Notes on a helical minibinder for ZapA

A lone tyrosine stood out in the binding site on the bacterial cell division protein ZapA, a helical surface otherwise rich in glutamates, lysines and aliphatic side chains. All structures and outcomes described here came from computation, and none from experiment.

Target sequence: MEEQNDSLVRVTIYGQEYTVKAKADPSYIVSVANYVNEKMEEVENALTTVQSPLRVAILAAMNITDELFGSNKEKEELSHKIDEKTMFLVDLIDEKLNEDT

Starting binder, 77 residues: SKEVKKLIKEALEILKNSPKDLKAFINEEHGKVDADDSLSPAEKRKKKKEIIERGYNAAEAKLDKLEKKLKKAFASS

Predicted starting complex, target first:
């Protein structure tokens, strides 16, 4: 017999309750739902007119995706600068060591 | 020379540990932000992003200093 370690977590998103089945820790699932709520509220507050819940959700999803892609790109650029300098320093040391042989 | 060999050993240790030290700095500072109940979730996210930028900039500055030290030592030997 196999045991399954699934969590059933009740969350509220944009005024509606959902039960989420996941293998992750319940507190993590709650934190994800809270983040989605914050992004939907930010979209709603930035608009001058009332929008359908679906449109608010789509705009929030686009903002979350943009944040994810932007964050990944920023990390890659920062890491690339460090990698380039590191490789340069290793080459500098290597060149010196070859002079002494 | 003896001084140059010592500097090379020091430099290699710094280069070896740099990724680990950067990761540890970011993780520790992010933990402090998460524990700060005076911050809104939006403020926590902003501070965490700033911590990543500060960590990478500090690591780069440390490597720039190491470069100057190596070049000076190599030019005089």
């Amino acid at each position: 017999m196999e045991e399954q370690n699934d969590s059933l977590v009740r969350v509220t998103i944009y005024g509606q309750e959902y039960t989420v089945k996941a293998k992750a820790d319940p507190s993590y699932i709650v934190s994800v739902a809270n983040y989605v709520n914050e992004k939907m509220e930010e979209v709603e507050n930035a608009l001058t007119t009332v929008q359908s819940p679906l449109r608010v959700a789509i705009l929030a999803a686009m903002n979350i995706t943009d944040e994810l892609f932007g964050s990944n790109k920023e990390k890659e650029e920062l890491s690339h600068k460090i990698d380039e300098k590191t490789m340069f320093l290793v080459d500098l040391i290597d060149e010196k060591l070859n002079e002494d042989t | 020379s003896k001084e140059v060999k010592k500097l090379i050993k020091e430099a290699l240790e710094i280069l070896k540990n740099s990724p680990k030290d950067l990761k540890a700095f970011i993780n520790e500072e992010h933990g402090k932000v998460d524990a700060d109940d005076s911050l809104s979730p939006a403020e926590k996210r902003k501070k965490k992003k700033e911590i990543i930028e500060r960590g990478y900039n500090a690591a780069e500055a440390k490597l720039d200093k190491l470069e100057k030290k190596l070049k000076k030592a190599f030019a005089s030997s």

In the starting model, the binder's second helix ran from that tyrosine, target Tyr35, past target Glu74 to a hydrophobic stretch of ZapA that included Ile82, Phe88, Leu89, Leu92 and Ile93. The binder's first helix added Leu12 and Leu15 to the interface. In each round, substitutions were made on the best design so far, and the variant was compared with it.

Round 1. Valines in place of Ala59 and Glu67, both in the binder's second helix, ranked far worse than the start. Ala59 had only grazed target Ile82, whereas Glu67 had formed a salt bridge with target Lys85 and rested against Phe88 and Leu89. The variant could not be placed reliably on ZapA. Losing the charge pair may have hurt, as may adding two beta-branched residues to a helix.

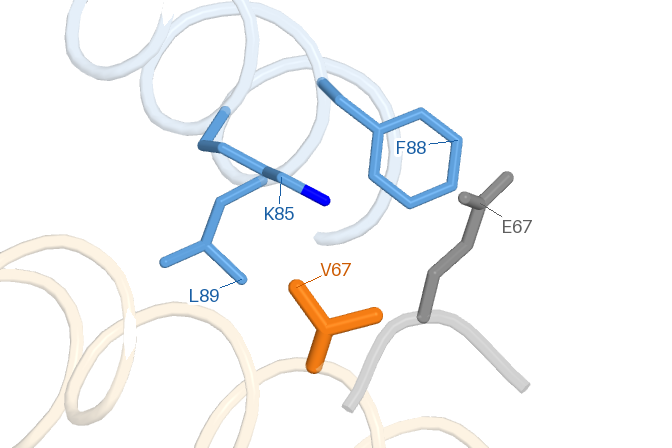
Valine in place of binder Glu67, with the old side chain gray, the new one orange, and target Lys85, Phe88 and Leu89 blue. Here and below, any dashes link polar atoms that lie close in one sampled model; only those that persist from model to model count as bonds in the text.

Round 2. Isoleucine in place of binder Lys71 left the ranking about the same and was not kept. The lysine had lain against target Phe88, while the isoleucine only brushed target Leu92. A more hydrophobic side chain at this point on the second helix brought no evident benefit.

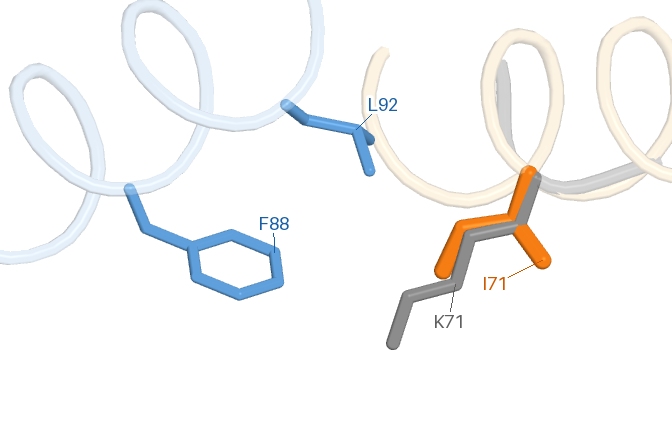
Isoleucine in place of binder Lys71, beside target Phe88 and Leu92.

Round 3. With proline in place of Leu63 and glutamate in place of Asp64, the binder scored far below the start. Leu63 had nestled among target Ile82, Lys85 and Leu89, and Asp64 had paired with that same lysine. No dependable complex was predicted. Proline was the likelier cause, since it removes a backbone hydrogen bond from a helix as well as the leucine's bulk, but the substitutions were not tested separately.

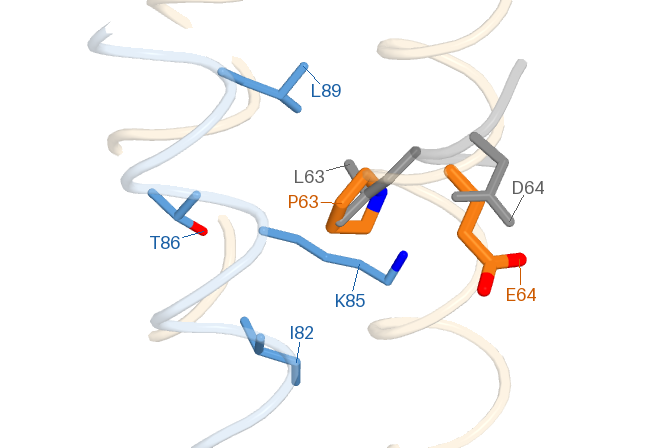
Proline and glutamate in place of binder Leu63 and Asp64, with target Ile82, Lys85, Thr86 and Leu89.

Round 4. Alanine in place of Leu15, in the binder's first helix, ranked far worse. The leucine had covered target Thr86 and Leu89, and trimming it to a methyl group was enough to leave the binder's position uncertain. Its nonpolar bulk appeared necessary, whether for contact with ZapA or for holding the binder's helices together.

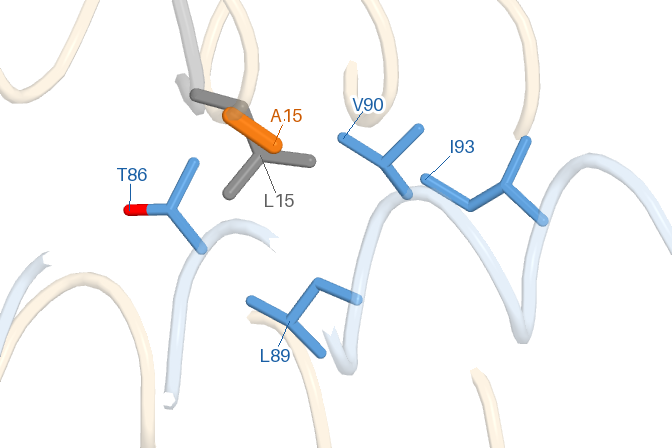
Alanine in place of binder Leu15, near target Thr86, Leu89, Val90 and Ile93.

Round 5. Tyrosine in place of binder Leu15, together with valine in place of Glu67, scored far below the start. Both original residues had touched target Leu89, one from each helix, and the variant had no trustworthy placement. The tyrosine may have been too large for the space, and the valine could not pair with target Lys85. That valine had also been present in round 1, so the tyrosine could not be singled out.

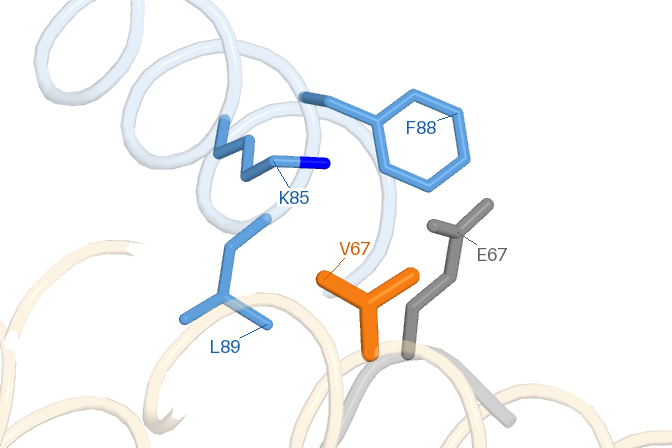
Valine in place of binder Glu67, facing target Lys85, Phe88 and Leu89.

Round 6. A binder with lysine in place of Pro41 and asparagine in place of Tyr56 ranked far worse. Pro41, at the head of the second helix, had scarcely reached target Glu38, while Tyr56 had spread across target Leu78, Ser79 and Ile82. The prediction settled on no clear arrangement. A small polar amide probably covered that patch poorly, although a change at the start of the helix could also have mattered.

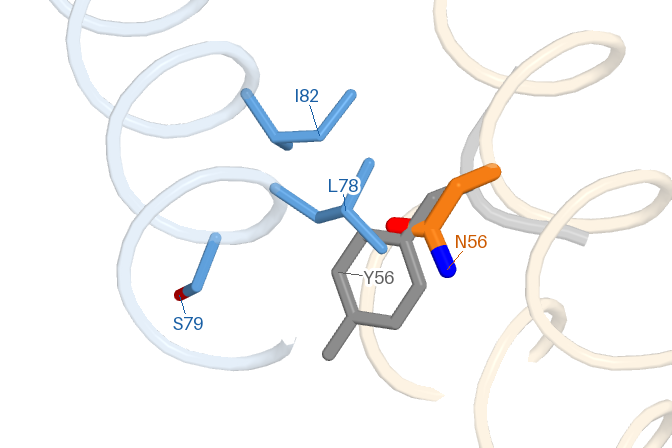
Asparagine in place of binder Tyr56, laid onto the earlier design's pose, with target Leu78, Ser79 and Ile82.

Round 7. Asparagine in place of Leu15 and valine in place of Leu70 put the binder far below the start. Leu15 had met target Thr86 and Leu89, and Leu70 had met target Leu92 and Ile93. New contacts could not be assigned with confidence. Both substitutions withdrew nonpolar surface from the hydrophobic stretch, which plausibly explained the drop and agreed with round 4.

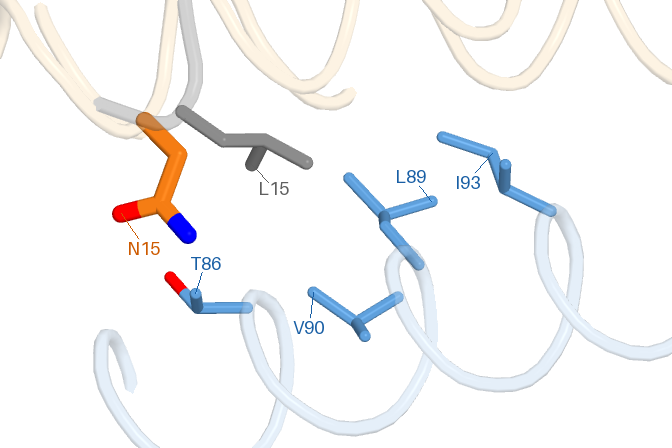
Asparagine in place of binder Leu15, overlaid on the earlier pose, with target Thr86, Leu89, Val90 and Ile93.

Round 8. Glutamate in place of binder Phe74 ranked far worse. Near the end of the second helix, the ring had lain over target Leu92, Ile93 and Lys96, and without it no reliable complex emerged. A glutamate could in principle have paired with the lysine, but the result suggested that covering the hydrophobic residues mattered more.

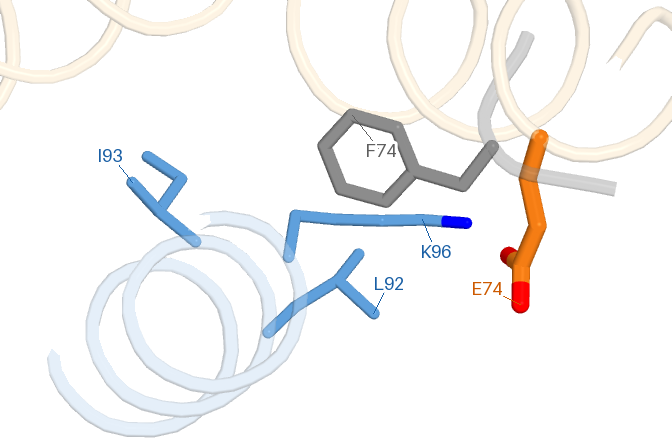
Glutamate in place of binder Phe74, beside target Leu92, Ile93 and Lys96.

Round 9. Alanine in place of binder Pro41 and asparagine in place of Asp64 scored about level with the start, which remained the best design so far. Position 41 traded a faint touch on target Glu38 for one on Ser31. At position 64, the salt bridge to target Lys85 became a hydrogen bond, so a neutral polar partner seemed adequate there.

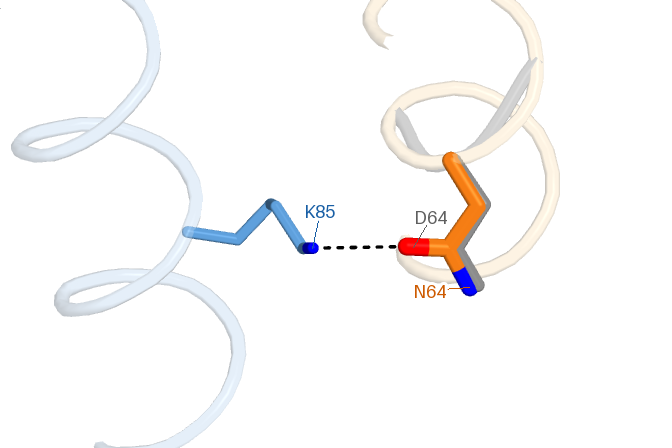
Asparagine in place of binder Asp64, with target Lys85 and the old binder laid onto the new pose.

Round 10. Phenylalanines in place of binder Arg45 and Ile52 ranked better, and both were carried forward. Arg45 had touched target Tyr35 and bridged to Glu38 and Glu42, but had also sat near the like charge of target Lys39. Phe45 kept the tyrosine contact without those charge interactions. Ile52 had hardly reached target Leu78, whereas Phe52 lay against both Leu78 and Lys75. Nearby, binder Ser40 gained a hydrogen bond to target Glu38, and binder Pro41 and Ala42 closed onto Tyr35. The early part of the second helix seemed to fit more snugly, though neither ring could be credited alone.

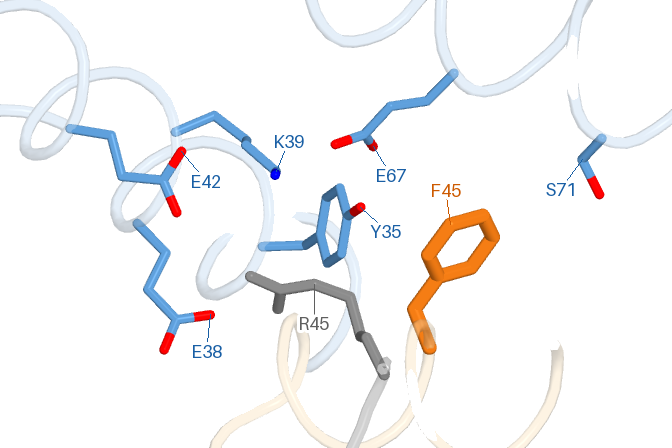
Phenylalanine in place of binder Arg45, among target Tyr35, Glu38, Lys39, Glu42, Glu67 and Ser71.

Round 11. Asparagine in place of binder Glu53, with tryptophan in place of Leu63, scored far below the round 10 design. Glu53 had pressed against target Glu74 despite their shared charge, and Leu63 had filled the space among target Ile82, Lys85 and Leu89. The variant found no convincing position. Since removing a repulsion seemed unlikely to hurt, crowding by the large indole was the more plausible explanation.

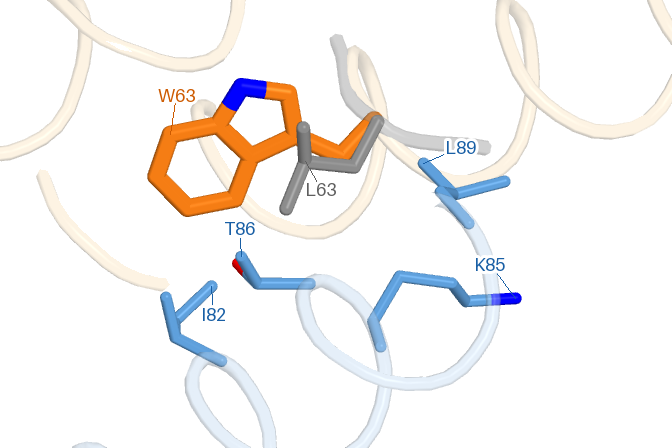
Tryptophan in place of binder Leu63, laid onto the earlier pose, with target Ile82, Lys85, Thr86 and Leu89.

Round 12. Given isoleucine in place of Leu12 and phenylalanine in place of Leu70, the binder ranked far worse. Both leucines had touched target Ile93, and Leu70 had also reached target Leu92. The new complex was too uncertain to interpret. Both replacements were hydrophobic, which suggested that side-chain shape also mattered at one or both positions.

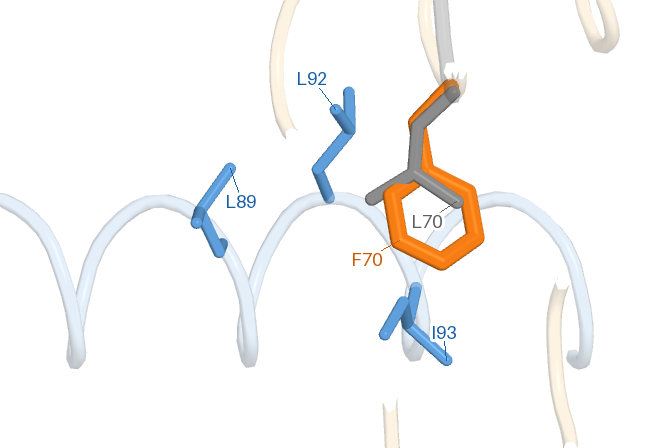
Phenylalanine in place of binder Leu70, overlaid on the earlier pose, with target Leu89, Leu92 and Ile93.

Round 13. Arginine in place of binder Lys49 scored above the best design so far and was kept. It preserved the lysine's salt bridge to target Glu74 and added contact with target Ser71. Binder Phe45 now also reached target Glu67, and binder Glu53 shifted its packing from target Glu74 to Leu78. The broad guanidinium group apparently covered more of this polar surface while supplying the same charge.

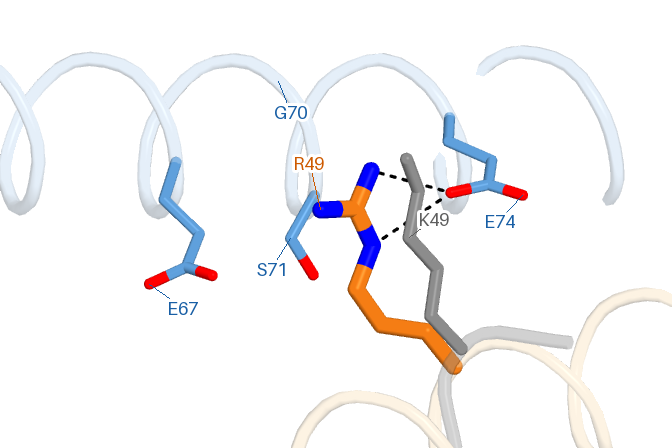
Arginine in place of binder Lys49, near target Glu67, Gly70, Ser71 and Glu74.

Round 14. Methionine in place of binder Glu60 ranked worse. The glutamate had formed a salt bridge with target Lys81, while the methionine lay along target Lys81, Ile82 and Lys85. Beside two lysines, the added nonpolar contact apparently did not make up for the lost negative charge.

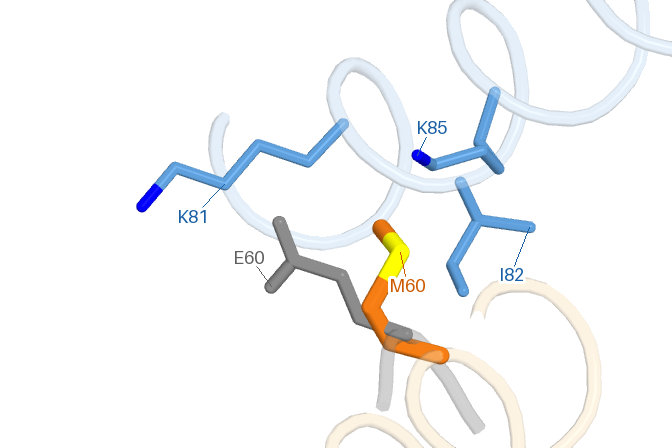
Methionine in place of binder Glu60, with target Lys81, Ile82 and Lys85.

Round 15. Arginine in place of binder Glu53 and histidine in place of Tyr56 ranked better, and this variant became the best design so far. Arg53 turned a repulsion with target Glu74 into a salt bridge and stayed against Leu78. His56 also touched target Leu78 but gave up the tyrosine's contacts with Ser79 and Ile82. Binder Arg49 gained a hydrogen bond to the backbone of target Gly70, and binder Ala42 exchanged a backbone hydrogen bond to target Glu38 for packing against it. The charge reversal looked the likelier source of the gain, but it was not isolated.

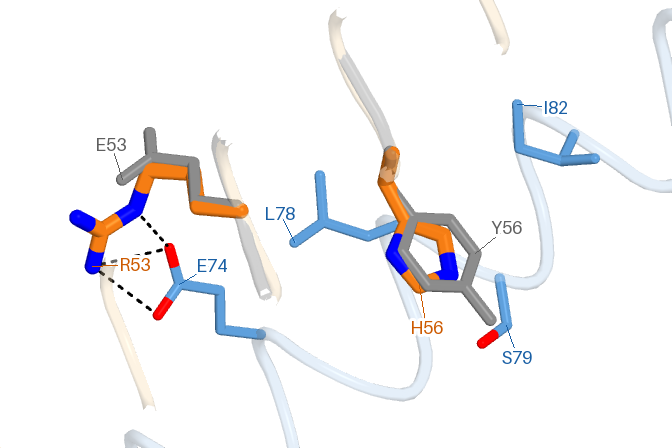
Arginine and histidine in place of binder Glu53 and Tyr56, with target Glu74, Leu78, Ser79 and Ile82.

Round 16. With asparagine in place of Phe45 and glutamine in place of Phe74, the binder scored far below the round 15 design. Asn45 made hydrogen bonds to target Tyr35 and Glu67, where the ring had rested on them. Gln74 kept contact with target Lys96 but lost Leu92. Binder Ile8 also left target Ile93, and binder Arg49 lost its bond to target Gly70. The new polar contacts seemed a poor exchange for aromatic packing, though the share of each position was unknown.

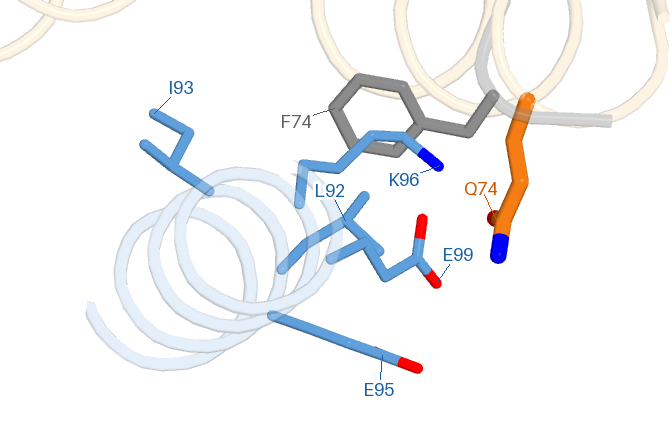
Glutamine in place of binder Phe74, near target Leu92, Ile93, Glu95, Lys96 and Glu99.

Round 17. Aspartate in place of binder Asn17 and glutamate in place of Arg53 ranked worse. Position 17, in the first helix, had no persistent contact with ZapA in either form. Glu53 still touched target Leu78 but again faced the like charge of Glu74, and the hydrogen bond from binder Arg49 to target Gly70 disappeared. This supported a preference for positive charge at position 53, although an indirect effect of Asp17 remained possible.

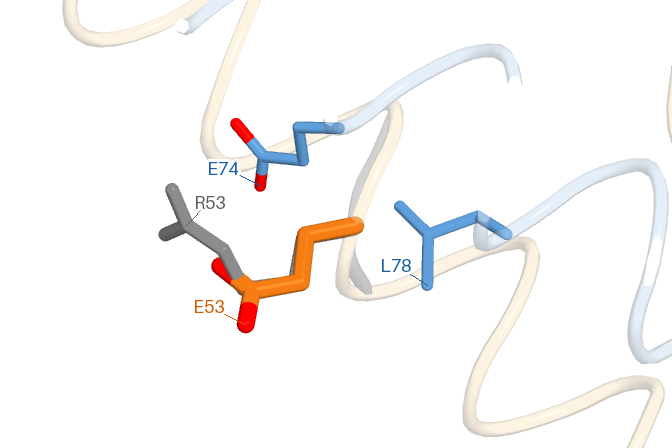
Glutamate in place of binder Arg53, beside target Glu74 and Leu78.

Round 18. Threonine in place of binder Ala42 made no appreciable difference to the ranking and was not adopted. It kept the alanine's contacts with target Tyr35 and Glu38 and added a hydrogen bond to the latter. The contacts did not explain why the extra bond brought no gain.

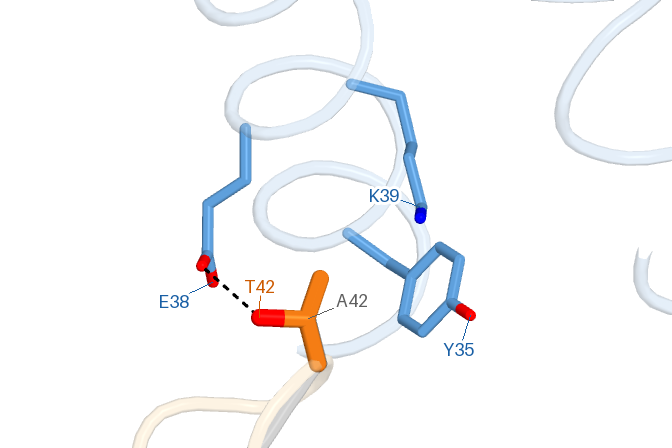
Threonine in place of binder Ala42, with target Tyr35, Glu38 and Lys39.

The best design overall came from round 15 and differed from the start by Phe45, Arg49, Phe52, Arg53 and His56. It ranked far better than the starting binder, and its interface was predicted with confidence.

Final binder: SKEVKKLIKEALEILKNSPKDLKAFINEEHGKVDADDSLSPAEKFKKKREIFRRGHNAAEAKLDKLEKKLKKAFASS

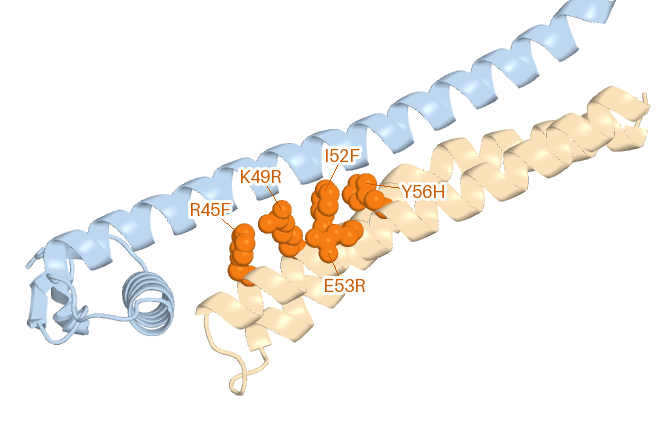
The whole final complex, with ZapA pale blue, the binder pale orange and the side chains that differ from the start as orange spheres.

Along ZapA's hydrophobic stretch from Ile82 to Ile93, the predictions favored a binder with leucines at positions 12, 15, 63 and 70 and phenylalanine at 74. The evidence was most direct for Leu15 and Phe74, each of which was changed alone. Beside this core, they favored glutamate over methionine at binder position 60, although its salt bridge was not among the final contacts. Binder Asp64 and Glu67 paired with target Lys85, and asparagine appeared tolerable at 64. Binder positions 41, 42 and 71 also accepted some change without benefit.

Toward the other end of the site, the predictions favored aromatic rings at binder positions 45 and 52, against target Tyr35 and Leu78, and arginines at 49 and 53 around target Glu74, with histidine accommodated at 56. They weighed against a negative charge facing Glu74 and against variants that made the hydrophobic core smaller, more polar or bulkier, or that put proline within the contacting helix.